Side-chain swaps in a minibinder against an atypical PilZ domain protein

The target is the cyclic di-GMP receptor atypical PilZ domain-containing protein from Neisseriales.

Target sequence: MHLLPALDSASFDAHLPLQVQLLNDAQCSAARQRETRLALRVLAAPSETPEEPDPMLMRLEAKLDLALEIALLGHHPDRPPLTPCRLGLDSIAWLSDHPWRVGDAVQIALMPNPDSALMLFLAAHIEEQHPTPDESYAIIARLQLPQDEQTQPLWERWVFRRHRRAILER

Starting binder sequence: MKKLSKRESEFLIQILEEIREILEKKMKELKKHHDDSSDSKLKQLIRLFRHYKIVSEVFRLLMAEN

Folding the sequences together gives this model.
């Protein structure tokens, strides 16, 4: 993490499965945008512990979560390599083993929870590239999320929640 | 990209249908016998129904790609 540049907005550090492709080479589709929005609705959902948890409802939720994971694993069986990254409200930084061209349009495939097959597919463009001493590259990409009414607010909600958690754990 | 098998799809359909039926039944029961002590359970049930709808939509999206 010490090799990654600071971002200009609220952010948090993580080691997450992450893979980046040029947008022209990615399987970019309306389906992937919709999948990302749905994944964000799961991810950014309010975290509430009920005062009196109902055991039956807890069992149903566990079955539902299992069904979700089975479906996602069947669809996304391969995980991206675990990557040091910094996630911000409108940008992502990561350590890359190869250079990128500033201005390249990319798709960032990201597993926000390494224990889940839930995937995000985020459009972005390369904004900065900084060589590091160990022959890697610190990359900053600017997110270009769809202008629909839900994707950007959900991403920001989740990032801000994680940012607040990271502050509290310092 | 790997797709869901027919067996996996049928299994998931069965699980989601079972969950839907249970949630609908509990919603009807809770509305018939509503009182102050049931408000917490109603909130839990509504949240779970919302989650069910999202998971069902994910499943339909993945099936459309098969």

All structures and binding outcomes here are predicted by computation, not measured in a laboratory.

Problem 1. The starting binder is the first working design. Are the swaps F11Y, L45N and L62E together an upgrade over it for binding?

Solution. No, they are a predicted downgrade. Binder L62 rests against target A71, L72 and H75. Glutamate hydrogen-bonds to H75 but shifts toward G74, leaving A71 and L72. Binder Y11 also loses the contact F11 makes with target I70, while position 45 stays marginal. Lost nonpolar packing is a plausible cause, though no single swap can be blamed.

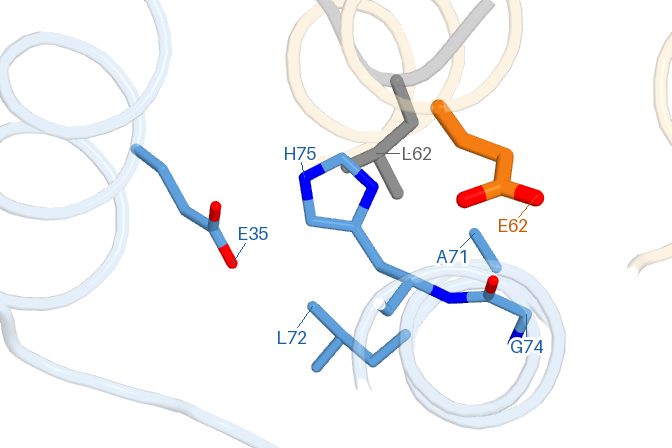
Binder swap L62E, with the old side chain in gray, the new one in orange, and target A71, L72, G74 and H75 in blue. Throughout, dashed lines are the polar contacts of just the one model drawn; the description keeps to bonds found in a majority of the models.

Problem 2. Does the variant with Q44E, L45M and R47Q represent an improvement in binding?

Solution. No, it is a computed regression. Binder R47 forms a salt bridge with target E61, which neutral glutamine cannot replace. Binder E44 keeps the hydrogen bond to the backbone of target D54 but drops the one to E52. Both E44 and M45 gain packing on target L57, yet making the binder more negative beside this acidic stretch probably costs more.

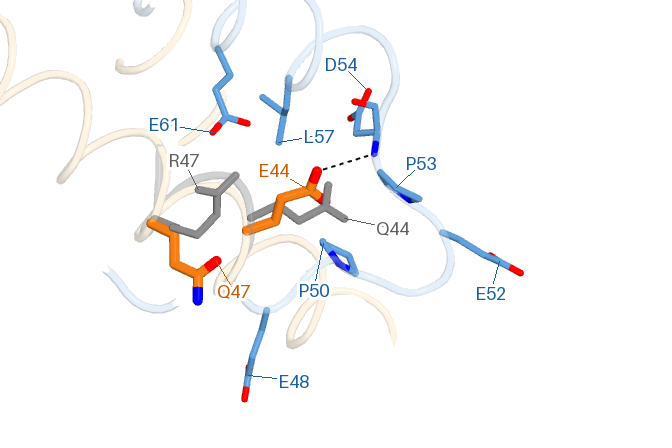
Binder swaps Q44E and R47Q with target E48, P50, E52, D54, L57 and E61.

Problem 3. How does R47Y change binding?

Solution. It sharply erodes predicted binding. Tyrosine touches target E61 and hydrogen-bonds to it, but the salt bridge is gone. Elsewhere, binder Q44 loses its bond to the target E52 backbone, and binder L48 and V55 lose target L60 and L64, respectively. The ring seems to unsettle the helix as well as removing a charge.

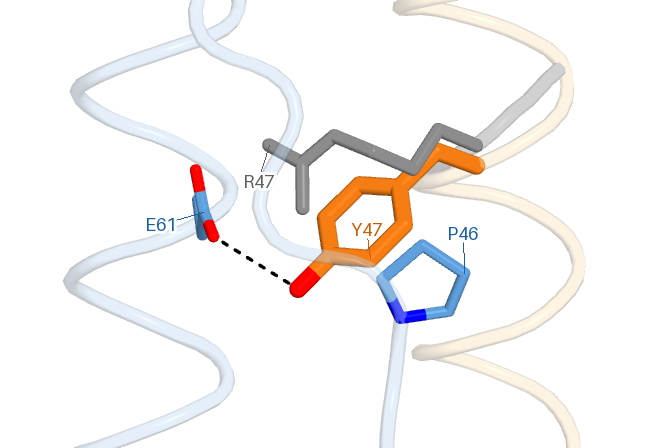
Binder swap R47Y with target P46 and E61.

Problem 4. With L62Y, is binding tightened or loosened?

Solution. Loosened, by the look of the model. Like glutamate earlier, tyrosine lies against target G74 and H75 and gives up A71 and L72. Binder L4 also loses target A71. This swap stands alone, so it suggests that leucine fits this nonpolar patch better than a larger, polar-tipped ring.

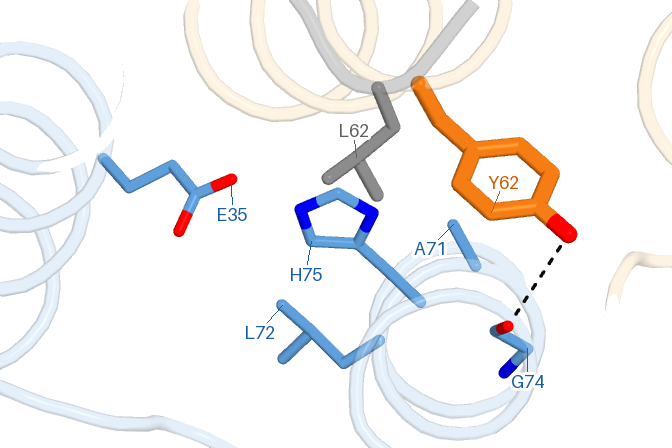
Binder swap L62Y with target A71, L72, G74 and H75.

Problem 5. Is L48K an upgrade over the working design for binding?

Solution. No, it is a predicted downgrade. Binder L48 nestles against target L57, L60 and E61. Lysine loses L60 and forms a salt bridge with E61, while binder R47 loses its own bridge to that residue. The new charge pair apparently just replaces an existing one, at the price of hydrophobic packing.

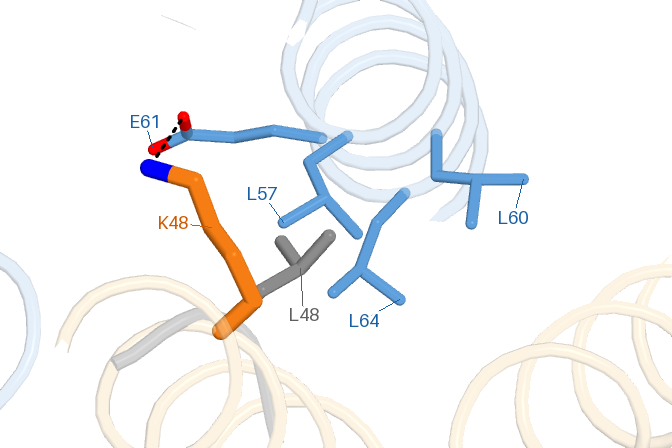
Binder swap L48K with target L57, L60, E61 and L64.

Problem 6. Does the V58R variant represent an improvement in binding?

Solution. No, the prediction is a large regression. Binder V58, on the second helix, sits against target L38 and L68. With arginine, the binder cannot be placed reliably, so there are no new contacts to read. A long, charged side chain probably cannot be accommodated between these leucines.

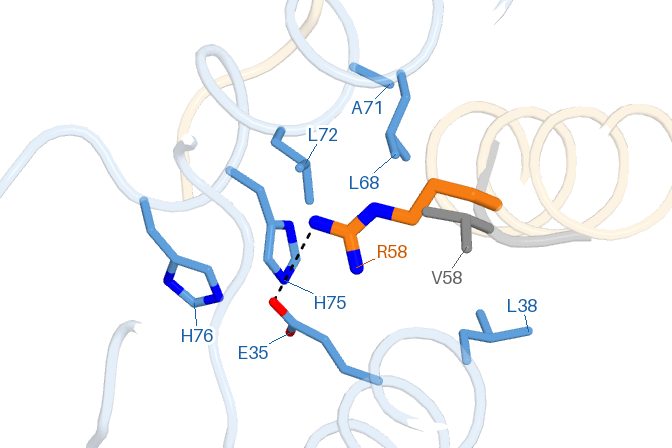
Binder swap V58R with target E35, L38, L68 and L72.

Problem 7. Briefly, how do L16A, I22T and L48V together change binding?

Solution. They greatly erode modelled binding. Binder V48 only grazes target L57, E61 and L64, and no longer reaches L60. Binder A16 loses a faint contact with target L64, while binder T22 keeps target L60 and adds M56. The shorter side chain at position 48 is a likely culprit, but this step does not isolate it.

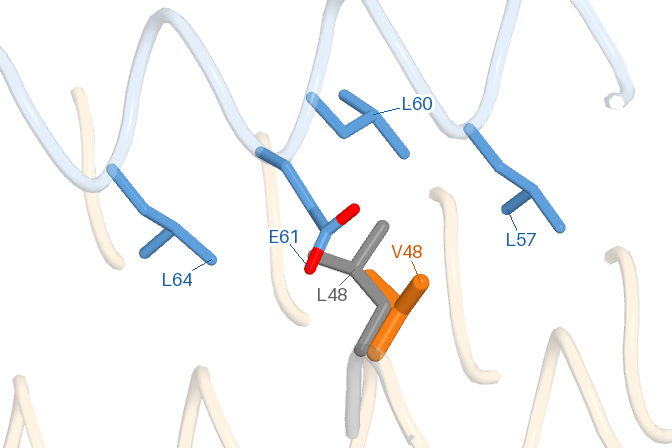
Binder swap L48V with target L57, L60, E61 and L64.

Problem 8. With S40H, L48I and I54K, is binding tightened or loosened?

Solution. Much loosened, according to the prediction, and no dependable pose emerges. In the working design, binder S40 skims target E52, binder L48 lies on the target helix, and binder I54 leans on target R41. Lysine beside that arginine may be repelled, and isoleucine's branching may fit poorly at position 48. Neither idea can be checked without a pose.

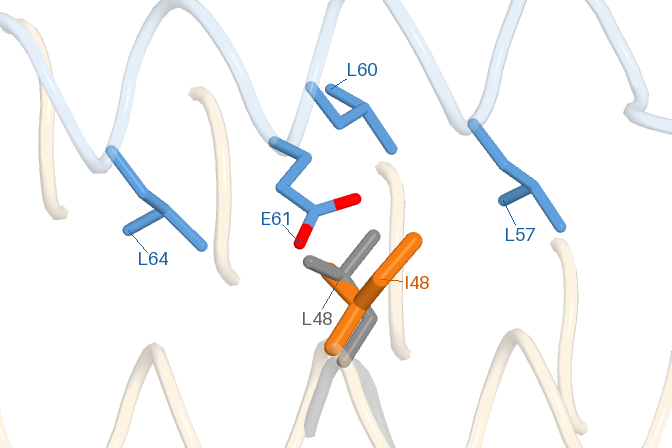
Binder swap L48I with target L57, L60, E61 and L64.

Problem 9. Is Q44F an upgrade over the working design for binding?

Solution. No, it is a computed downgrade. Binder Q44 hydrogen-bonds to the backbone of a target loop at E52 and D54. Phenylalanine keeps target P50 and adds L57 and M58, but its ring cannot make those bonds, and binder L48 loses target L60. Extra nonpolar contact seems a poor exchange for a polar hold on the loop.

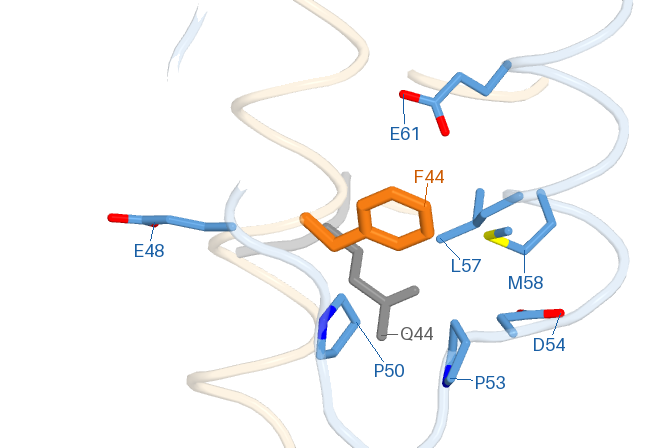
Binder swap Q44F with target P50, D54, L57 and M58.

Problem 10. Does the M1S variant represent an improvement in binding?

Solution. Yes, a predicted improvement. Neither methionine nor serine makes lasting contact with the target from the binder's N-terminal loop, so the contacts do not explain the gain. M1S is carried forward into the working design.

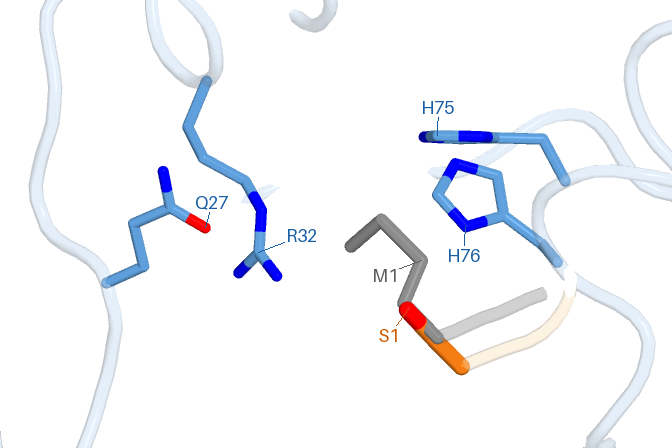
Binder swap M1S with target Q27, R32, H75 and H76.

Problem 11. How does I19L change binding?

Solution. It severely erodes predicted binding. Binder I19, on the first helix, contacts target K63 and L64. Leucine keeps both and adds L60. Farther off, binder Q44 gains target L57 and binder L62 loses target L72. Different branching may shift how the helices sit, but these modest changes do not account for so large a drop.

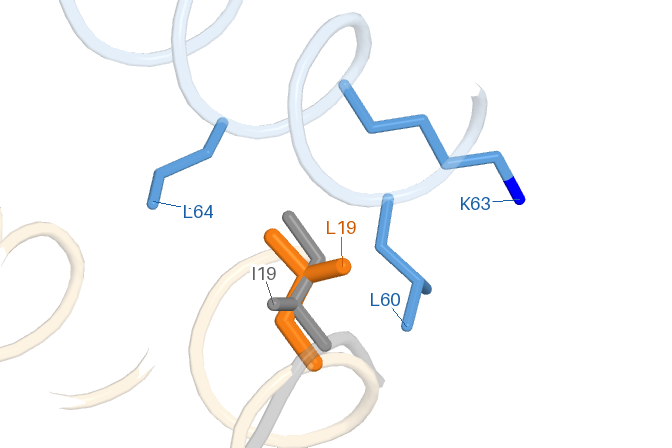
Binder swap I19L with target L60, K63 and L64.

Problem 12. With S40R, L48F and E57S, is binding tightened or loosened?

Solution. Seemingly neither in the model, so the working design stands. Binder R40 gains a salt bridge with target E52, binder F48 keeps leucine's partners and adds target L64, and binder S57 still touches target L38. Among the losses are binder R47's bridge to target E61 and binder E65's hydrogen bond to target H75. Gains and losses may cancel.

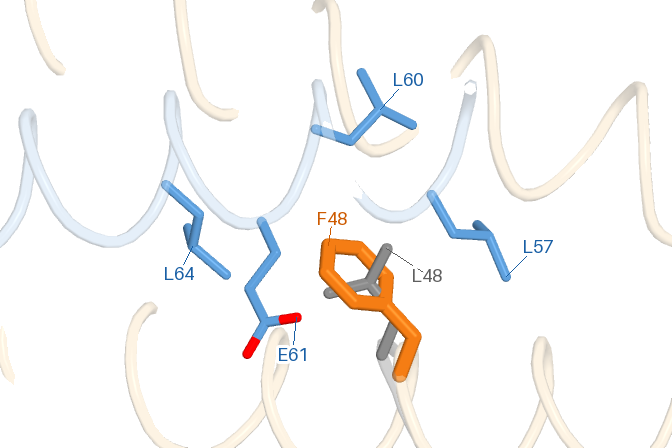
Binder swap L48F with target L57, L60, E61 and L64.

Problem 13. Are L48Y, V55A and L62F together an upgrade for binding?

Solution. No, they are a steep predicted downgrade, with no trustworthy placement of the binder. In the working design, all three positions line one target helix, with binder V55 meeting target L64 and L68 in the middle. Enlarging both ends of this strip while shrinking its center plausibly spoils the fit, though each swap's share is unknown.

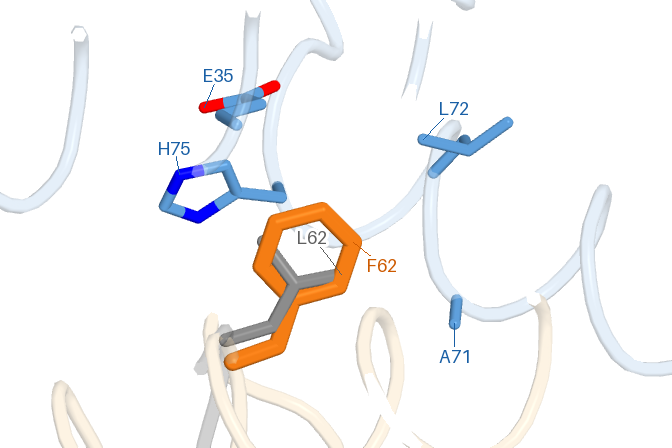
Binder swap L62F with target E35, A71, L72 and H75.

Problem 14. Does the variant with K3E, L16M and L45F represent an improvement in binding?

Solution. No; computed binding is neither better nor worse, and the swaps are not kept. Binder M16 settles onto target L64, which leucine only brushes, whereas binder F45 has less contact with target L57 than L45 now does. Position 3 stays at the fringe near target G74, and binder E65 loses its hydrogen bond to target H75. These look like small, offsetting changes.

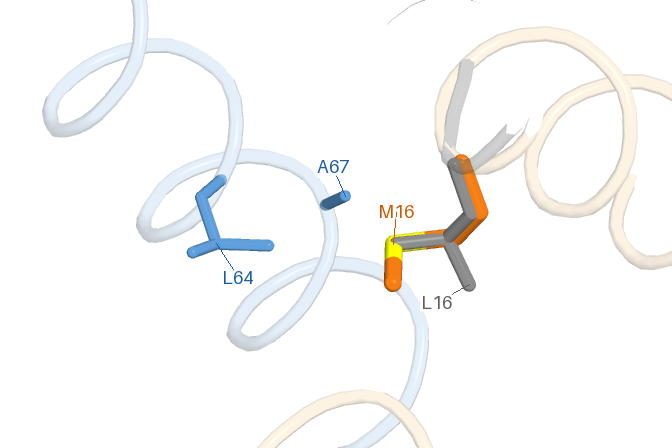
Binder swap L16M with target L64 and A67.

Problem 15. Briefly, how does E18R change binding?

Solution. It leaves predicted binding about as it is, and the working design stays. Binder E18 hardly reaches target K63, and arginine finds no steady partner. Reversing a charge probably matters little at so peripheral a position.

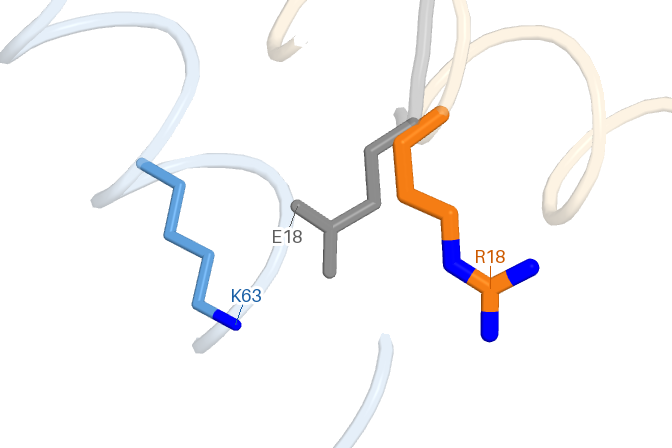
Binder swap E18R with target K63.

Problem 16. With I22G, H51R and L61F, is binding tightened or loosened?

Solution. Tightened, by the look of the prediction, and all three swaps join the working design. Binder R51 still rests on target L64 and replaces histidine's hydrogen bond to target D65 with a salt bridge. Binder F61 keeps target A31, R34 and E35 and extends to L38, which binder V58 gives up. Glycine at position 22 largely withdraws from target L60, while binder K26 and K41 gain target L57 and D54, respectively. The charge pair and the broader ring are plausible sources of the gain, but none of the swaps is tested alone.

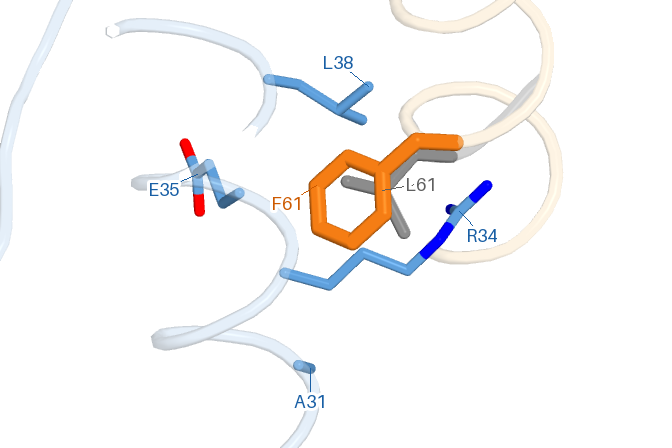
Binder swap L61F with target A31, R34, E35 and L38.

The best design overall carries M1S, I22G, H51R and L61F. It is predicted to bind better than the start, with a confidently modelled interface.

Final binder sequence: SKKLSKRESEFLIQILEEIREGLEKKMKELKKHHDDSSDSKLKQLIRLFRRYKIVSEVFRFLMAEN

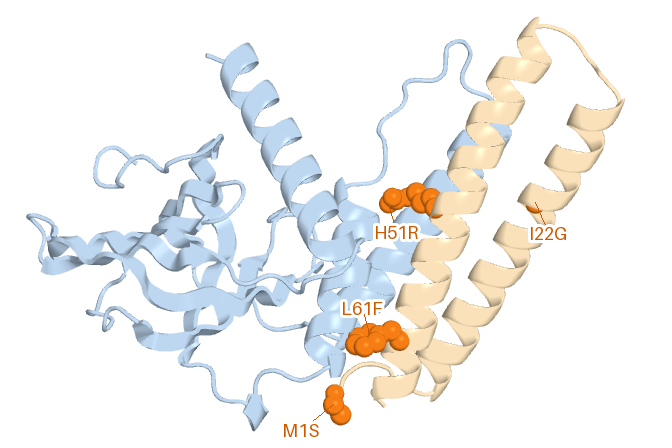
The final complex, with the target in pale blue, the binder in pale orange and the side chains that differ from the start as orange spheres.

The predictions favor a binder that lays a closely fitted hydrophobic strip along the target helix from L57 to H75. Binder L48, V55, V58 and L62 form that strip, supported by L12 and I19 on the first helix. Shape appears to matter as much as hydrophobicity: position 19 strongly prefers isoleucine to leucine, and position 62 fares best as leucine. Position 48 suits leucine, and phenylalanine is its only replacement seen in a variant that holds level.

Around the strip, the predictions favor polar partners for the target's acidic surface: binder Q44 for the loop backbone at target D54, binder R47 for target E61, and binder R51 for target D65. An aromatic ring at binder position 61 covers target A31 to L38, although the support for R51 and F61 comes only jointly with G22.

The predictions argue against putting charges into the strip at positions 48, 58 or 62, placing bulky rings at position 62, and trading the polar side chains at positions 44 and 47 for aromatic ones. An added contact is not in itself a sign of better predicted binding, since it may displace one the binder already has.